# Mutating a minibinder against a TF-B3 domain-containing protein

The target is a TF-B3 domain-containing protein from Nyssa sinensis.

Target sequence: MNGRELSFKKKLSSTDVNRNLEIPRSRARHLPAGNQTMRVLEQNGRPWLLKCSRRRGGRRYLTDQWRDFVRTVTPRKGDILRFYYSAADVFRLDPLAL

Starting binder: MTWKEFLEKNDKLVDKFINLLSNGEAEKVDPSKVEGLPKYEKEIFELFKKRYLYYKKQSEEGKPREKKEDKKFEEEFKKIIKKNQ

The predicted pose of the binder on its target:
């Protein structure tokens, strides 16, 4: 398949950058049911294992290697990350479309 | 309007650009030859492609994104907006 389906996009808040990425409640498609790991691939193929953690009130966050991602890639508040579904529990991240 | 605001408001266009660029050889994609894309959007796509390739290169080299490049990119975007008013 040539086209990829957008799972969700996120305009990064200060909290996302400093703690964990909060997944928007609406329009998130193909996310695992709960507490499962997503293999998220950068443009260059570099993988990040991000756990989709379910919290109080049904809020979901990307955890585990999220802090490593922020340290390495240095996304900033206001950047828009787009997560595209590729296969079962595999997503492609294109934050560089900013 | 800023570049980020433009991207935020134009999801379908951004998805189209990303899909065209992510099919393997982004460097070979020619925005000027994309069928059904108005001239204004082709200019935006040219700029989008430059940004896409810059970040891909920085990521592959393990280099951070530079604020000076962000400002240069924003100025190029403002020129396109001004030209098409």
């Amino acid at each position: 398949m040539n086209g990829r389906e957008l799972s969700f996009k996120k305009k990064l808040s200060s909290t996302d950058v400093n703690r964990n990425l909060e997944i928007p409640r609406s329009r998130a498609r193909h996310l695992p049911a709960g507490n499962q790991t997503m293999r998220v691939l950068e443009q260059n193929g570099r993988p990040w294992l991000l756990k989709c953690s379910r919290r109080r009130g049904g809020r979901r966050y990307l955890t585990d290697q999220w802090r490593d991602f922020v340290r390495t890639v240095t996304p900033r508040k206001g950047d828009i990350l787009r997560f595209y579904y590729s296969a079962a529990d595999v997503f492609r991240l294109d934050p560089l479309a900013l | 309007m800023t570049w980020k605001e433009f991207l935020e408001k134009n999801d379908k266009l951004v998805d189209k650009f990303i899909n065209l660029l992510s099919n393997g050889e982004a460097e070979k994609v020619d925005p000027s030859k994309v069928e059904g894309l108005p001239k204004y959007e082709k200019e935006i796509f040219e700029l989008f492609k430059k940004r896409y390739l810059y970040y891909k290169k920085q990521s592959e080299e393990g280099k951070p994104r530079e604020k000076k490049e962000d400002k240069k990119f924003e100025e190029e975007f403002k020129k396109i907006i001004k030209k098409n008013q």

Every structure and binding effect described here is predicted by computer rather than measured.

1. How would you characterise the impact of I18T, K56L and E60Q on the bound state? It is predicted to be stabilised, and this becomes the working design. In binder helix 2, Thr18 keeps isoleucine's contacts with target Tyr84 and Asp94, perhaps suiting these polar neighbours better. In helix 3, Leu56 rests against target Gln43, as lysine does, and also reaches Asn44, while Gln60 stays peripheral. No single mutation can take the credit.

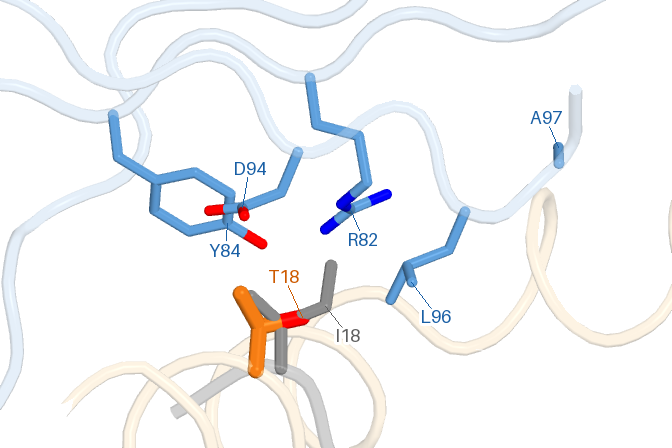
I18T near target Tyr84 and Asp94, with the old side chain gray, the new one orange and target residues blue. Each close-up shows one of several predicted models, with close polar atoms joined by dashes; a bond that most other predictions lack is treated as absent in the text.

2. If Y52H, Y55N and L56Y were the only differences from the working design, would binding remain the same? No, it is predicted to decrease, so all are dropped. In binder helix 3, His52 hydrogen-bonds to target Gln43 but loses Leu96. Asn55 trades packing against target Pro95 and Leu98 for a bond to the Pro95 backbone, while Tyr56 keeps leucine's partners. The new polar contacts may not repay the lost packing.

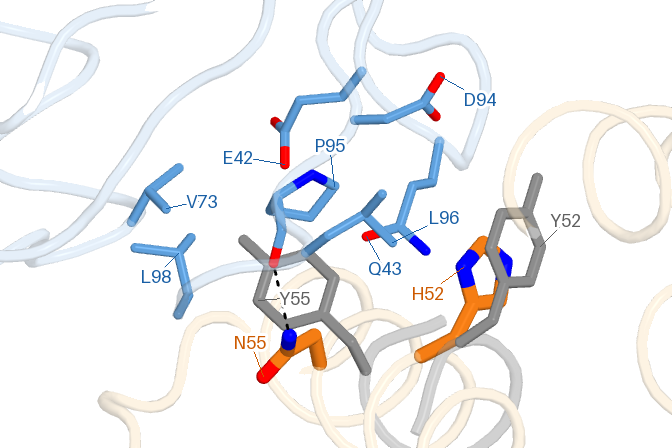
Y55N and Y52H near target Gln43, Pro95, Leu96 and Leu98.

3. Do Y55V, S59V and R65P favour binding or disfavour it? They strongly disfavour it in the prediction and are discarded. They replace binder Tyr55 and Ser59, which lie against target Pro95, Leu98 and Asn44, and the loop residue Arg65, which pairs with target Asp79. Proline cannot make that salt bridge, but the variant has no reliable modelled placement, so the cause is uncertain.

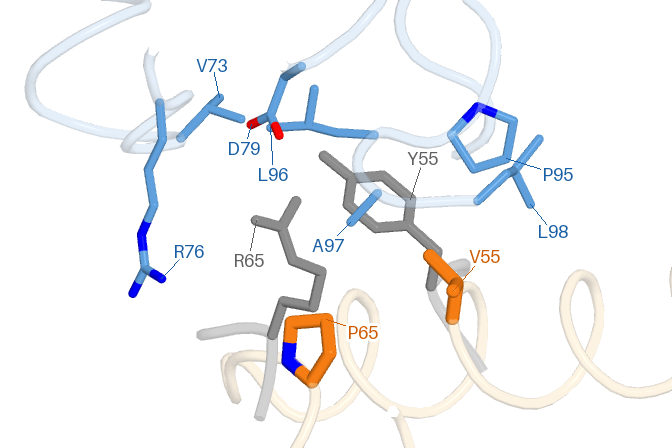
Y55V and R65P near target Asp79, Pro95 and Leu98.

4. Would ordering D70E give me a better binder than I have now? No, expect a worse one, so Asp70 stays. This helix 4 residue only grazes target Leu98, whereas the longer glutamate forms a salt bridge with target Arg76. Meanwhile, binder Ser59 loses its packing against target Asn44, which may outweigh the gain.

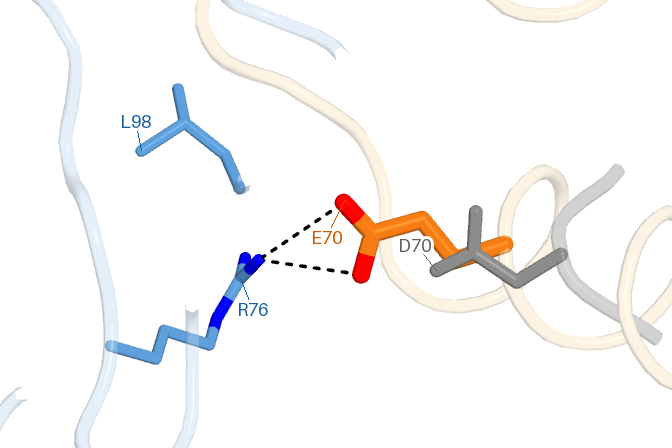
D70E near target Arg76 and Leu98.

5. Could you tell me whether Y55T is likely to hurt the interaction? No, it is predicted to help, and it joins the working design. The helix 3 tyrosine lies against target Pro95 and Leu98, while threonine instead hydrogen-bonds to target Gln43. A small side chain with a well-placed hydroxyl seems to suit this spot better than a large ring.

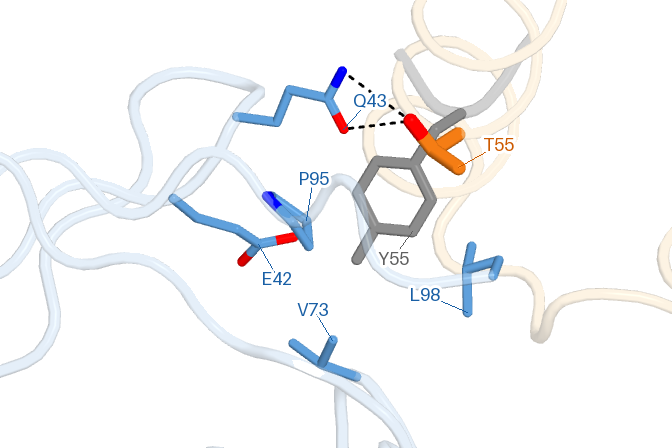
Y55T near target Gln43, Pro95 and Leu98.

6. What happens to binding in the variant with T18I, S59K and R65P? Predicted binding falls sharply, and none is kept. Position 18 regains its original isoleucine. Lysine removes the Ser59 hydroxyl that bonds to target Glu42 and Asn44, and proline removes the Arg65 charge that pairs with target Asp79. Either loss could matter, but no trustworthy complex emerges to show new contacts.

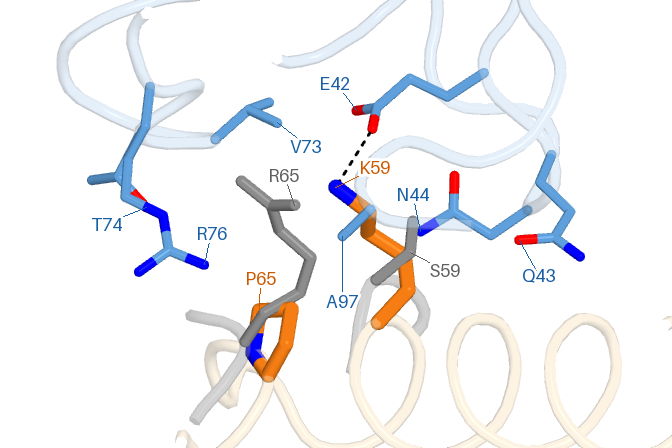
R65P and S59K near target Glu42, Asn44 and Arg76.

7. How do R51F and Q60E affect the bound state? It is greatly destabilised in the prediction, so the pair is set aside. In binder helix 3, Phe51 adds target Leu96 to arginine's contact with Leu98, and position 60 still only skims target Asn44. Elsewhere, binder Ser22 loses its bond to target Arg4, and binder Tyr52 leaves Leu96, although new backbone bonds appear. These mixed changes do not readily explain so large a fall.

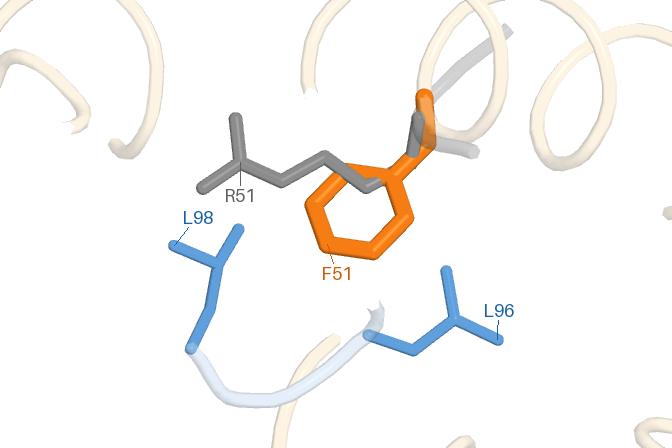
R51F near target Leu96 and Leu98.

8. If N19E were the only change, would binding remain the same? No, computed binding decreases, and Asn19 stays. From binder helix 2, asparagine sits against target Gly3 and hydrogen-bonds to the Arg4 backbone. Glutamate loses both contacts and merely brushes target Asn2, suggesting that the shorter, neutral amide fits this stretch of backbone better.

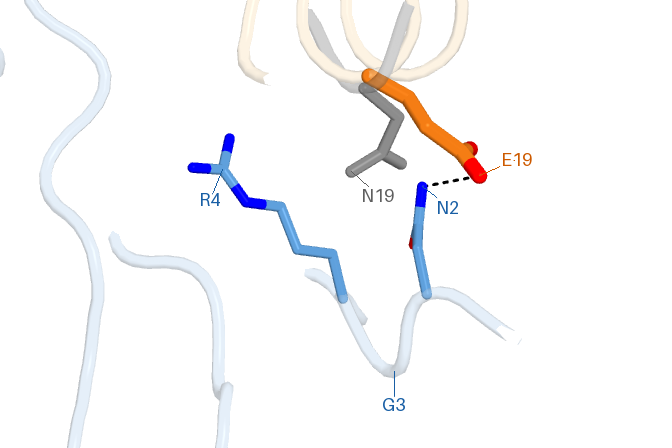
N19E near target Asn2, Gly3 and Arg4.

9. Do W3E, L56K and S59L favour binding or disfavour it? They are predicted to disfavour it heavily and are dropped. Binder Trp3, in helix 1, hardly meets the target, but Leu56 lies against target Gln43, and Ser59 bonds to target Glu42 and Asn44. Leucine at 59 has no hydroxyl to offer, a plausible cause, though the variant cannot be placed with confidence.

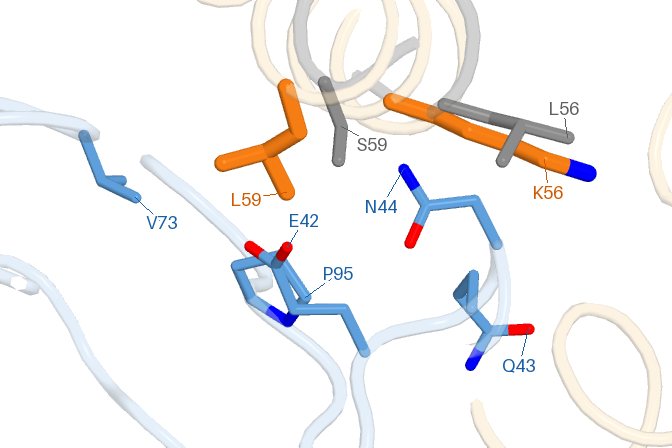
S59L and L56K near target Glu42, Gln43 and Asn44.

10. Would ordering E8L with R65Y give me a better binder? No, the prediction is a much worse one, so neither is kept. In binder helix 1, Leu8 still touches target Ile80 but loses glutamate's salt bridge to Lys11. In the loop, Tyr65 settles against target Val73 and Pro95, giving up arginine's bridge to Asp79. Nonpolar contact appears to be a poor substitute for these charge pairs.

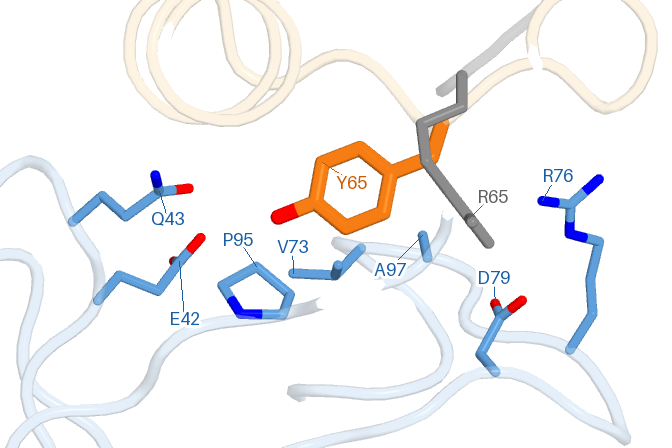
R65Y near target Val73, Asp79 and Pro95.

11. Could you let me know whether K4E, T18D and L56E are likely to hurt the interaction? Yes, they are predicted to hurt it badly, and all are discarded. Reversing the charge of binder Lys4 loses its links to target Gly78 and Asp79, and Glu56 scarcely reaches target Gln43. The binder shifts, with position 18 leaving target Tyr84 and Asp94 to pair with Lys9 and Arg82. Binder Glu8 also changes partners, so the new salt bridges seem to come at the expense of the original fit.

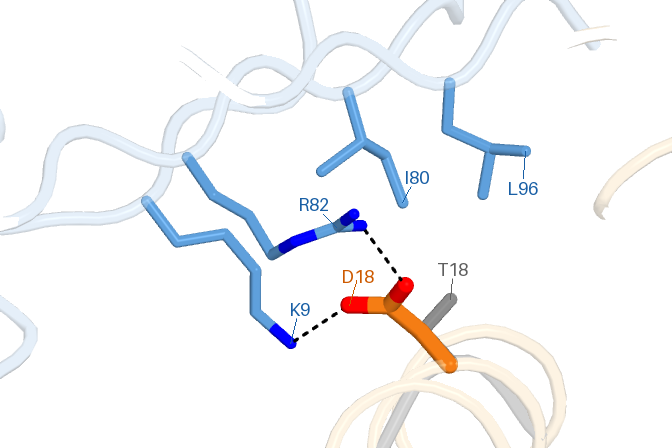
T18D near target Lys9, Ile80 and Arg82, with the old binder laid onto the new pose.

12. What happens to binding with V14M, S59T and P64A? It drops steeply in the prediction, and the working design stands. Binder Val14, in helix 2, rests against target Arg82, while the loop's Pro64 just grazes target Thr74. Methionine may crowd the former site, and threonine's extra methyl may disturb the bonds Ser59 makes. Without a dependable modelled complex, both remain guesses.

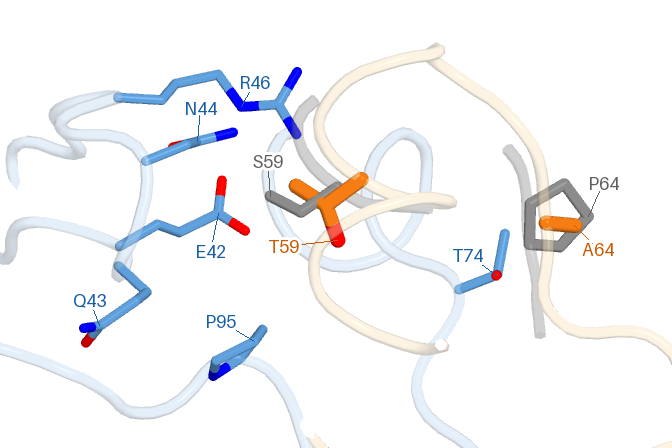
S59T and P64A near target Glu42, Asn44 and Thr74.

13. How would you characterise the impact of R51F with D70E on the bound state? It is computed to be stabilised, and both are carried forward. Where binder Arg51 touches only target Leu98, phenylalanine spreads across the nonpolar stretch from Pro95 to Leu98. Glu70 keeps the bridge to target Arg76 that Asp70 makes by now, and adds contact with Leu98. The extra packing may explain the gain. Each mutation appears in an earlier losing round, so context seems to matter.

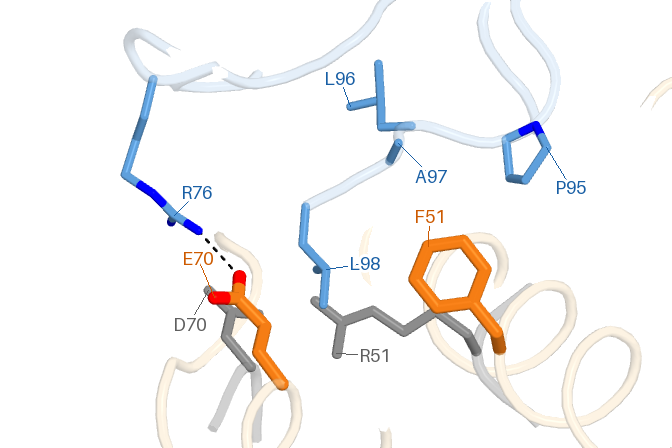
R51F and D70E near target Arg76 and Pro95 to Leu98.

14. If Q60E were the only difference from the working design, would binding remain the same? No, it is expected to decrease, so Gln60 stays. Either side chain makes only glancing contact with target Asn44, but the variant loses the bridge from binder Asp15 to target Arg82 and the packing of binder Thr55 against target Pro95. The effect may be indirect, and could account for part of the fall in round 7.

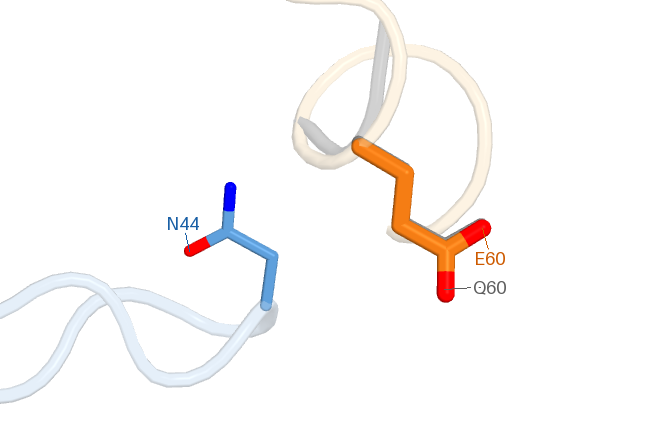
Q60E near target Asn44.

15. Do E8Y, D11R and Y52I favour binding or disfavour it? They strongly disfavour predicted binding and are rejected. Binder Glu8 and Asp11 pair with a basic patch formed by target Lys9, Lys11 and Arg82, so removing one charge and reversing the other probably spoils that match. Isoleucine also removes the Tyr52 ring from target Gln43, Asp94 and Pro95. The variant's placement is too uncertain to show new contacts.

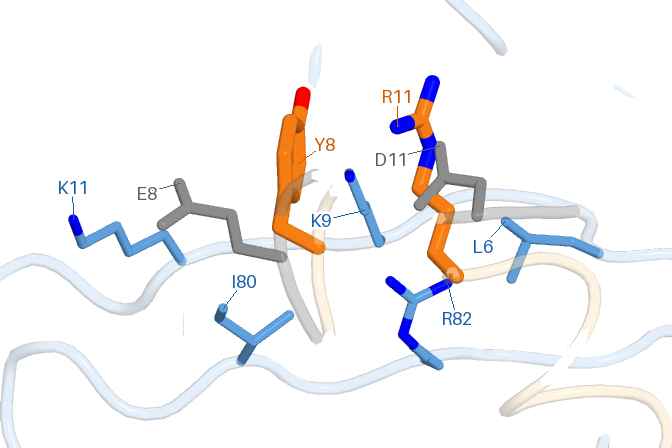
E8Y and D11R near target Lys9, Lys11 and Arg82, with the variant laid onto the earlier pose.

16. Would ordering P64N give me a better binder? No, it is predicted to be far worse, and Pro64 stays. Asparagine turns a faint contact with target Thr74 into packing and a hydrogen bond, while binder Ser59 loses its bond to the backbone of target Asn44. Proline's rigidity may hold the binder's loop in a useful shape.

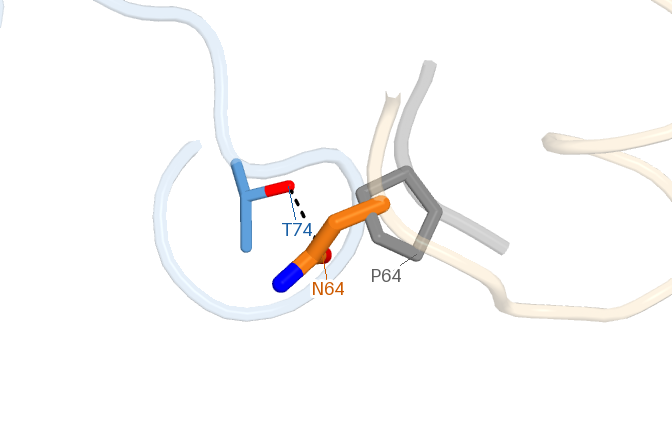
P64N near target Thr74.

17. Could you tell me whether E74K is likely to hurt the interaction? No, the prediction is that it helps, and it is adopted. Neither residue at this helix 4 position touches the target steadily. Elsewhere, binder Leu7, Tyr52 and Lys67 gain contacts with target Leu98, Asp94 and Arg76 respectively, while binder Thr55 and Arg65 lose some of theirs. The benefit appears indirect, and the contacts leave its cause open.

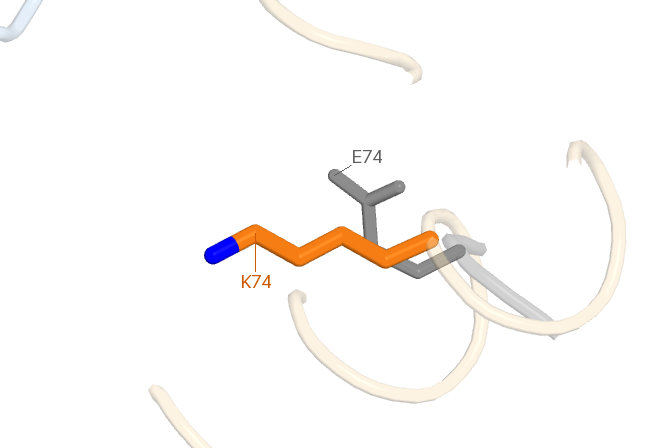
E74K, with no target residue close enough to be drawn.

18. What happens to binding in the D15E variant? Modelled binding goes down sharply, so Asp15 is retained. From binder helix 2, aspartate forms a salt bridge with target Arg82 and a hydrogen bond with Tyr84. Glutamate still touches Tyr84 but makes neither bond. The charge is unchanged, so the extra length probably misplaces the carboxylate.

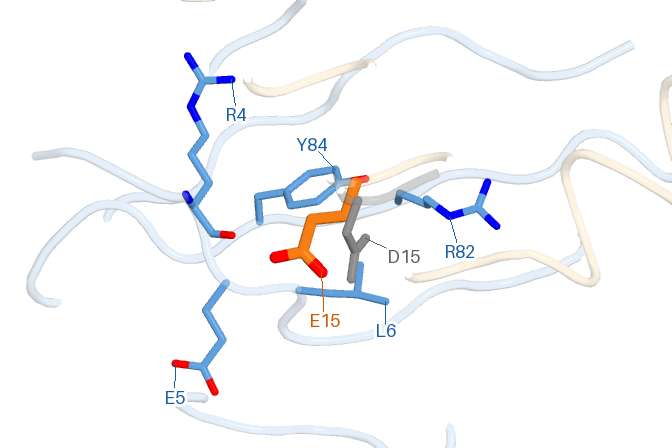
D15E near target Arg82 and Tyr84.

19. What does L7K do to the bound state? It is predicted to destabilise it severely, so Leu7 stays. This helix 1 leucine lies against target Leu98, and lysine would bring a charge into that nonpolar contact. This is a plausible explanation, though no convincing bound arrangement emerges to check it against.

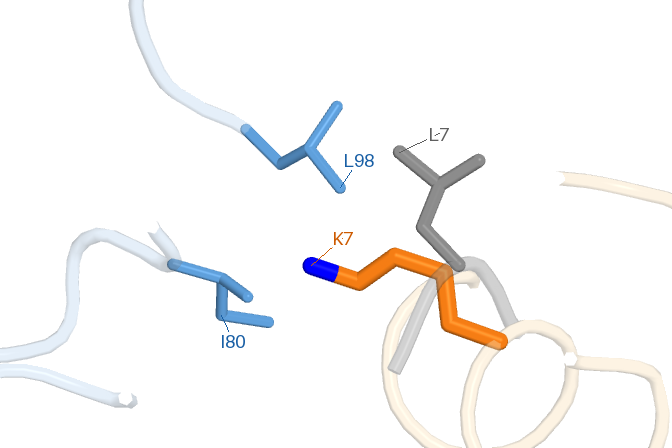
L7K near target Ile80 and Leu98, with the variant laid onto the earlier pose.

The best design overall is the one from round 17. It carries I18T, R51F, Y55T, K56L, E60Q, D70E and E74K, has a confidently modelled interface, and is predicted to bind far better than the starting binder.

Final binder: MTWKEFLEKNDKLVDKFTNLLSNGEAEKVDPSKVEGLPKYEKEIFELFKKFYLYTLKQSQEGKPREKKEEKKFKEEFKKIIKKNQ

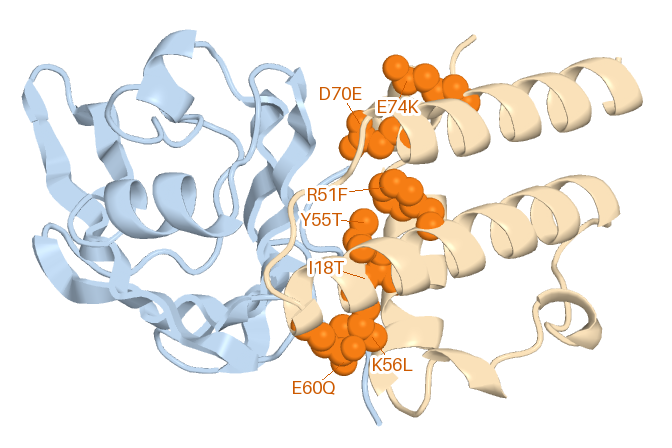
The final complex, with the target pale blue, the binder pale orange and the side chains that differ from the start as orange spheres.

What does this target want from a binder? The predictions favour acidic binder residues, Glu8, Asp11 and specifically the short Asp15, facing target Lys9, Lys11 and Arg82. Beside them, they favour the binder's neutral, polar Thr18 and Asn19. The target's nonpolar tail, Pro95 to Leu98, suits hydrophobic or aromatic side chains such as binder Leu7, Phe51 and Tyr52. Target Glu42 to Asn44 suits small hydroxyl-bearing residues at binder positions 55 and 59, with Leu56 alongside. Binder Arg65 and Glu70 supply opposite charges to target Asp79 and Arg76, and Gln60, Pro64 and Lys74 are preferred despite little direct contact.

The predictions argue against lysine at binder position 7, glutamate at 15, 19 or 60, and asparagine at 64. Every variant replacing binder Glu8, Ser59 or Arg65 also fares far worse, though always alongside other mutations. In general, they discourage adding a salt bridge or hydrogen bond at the cost of the contacts already in place.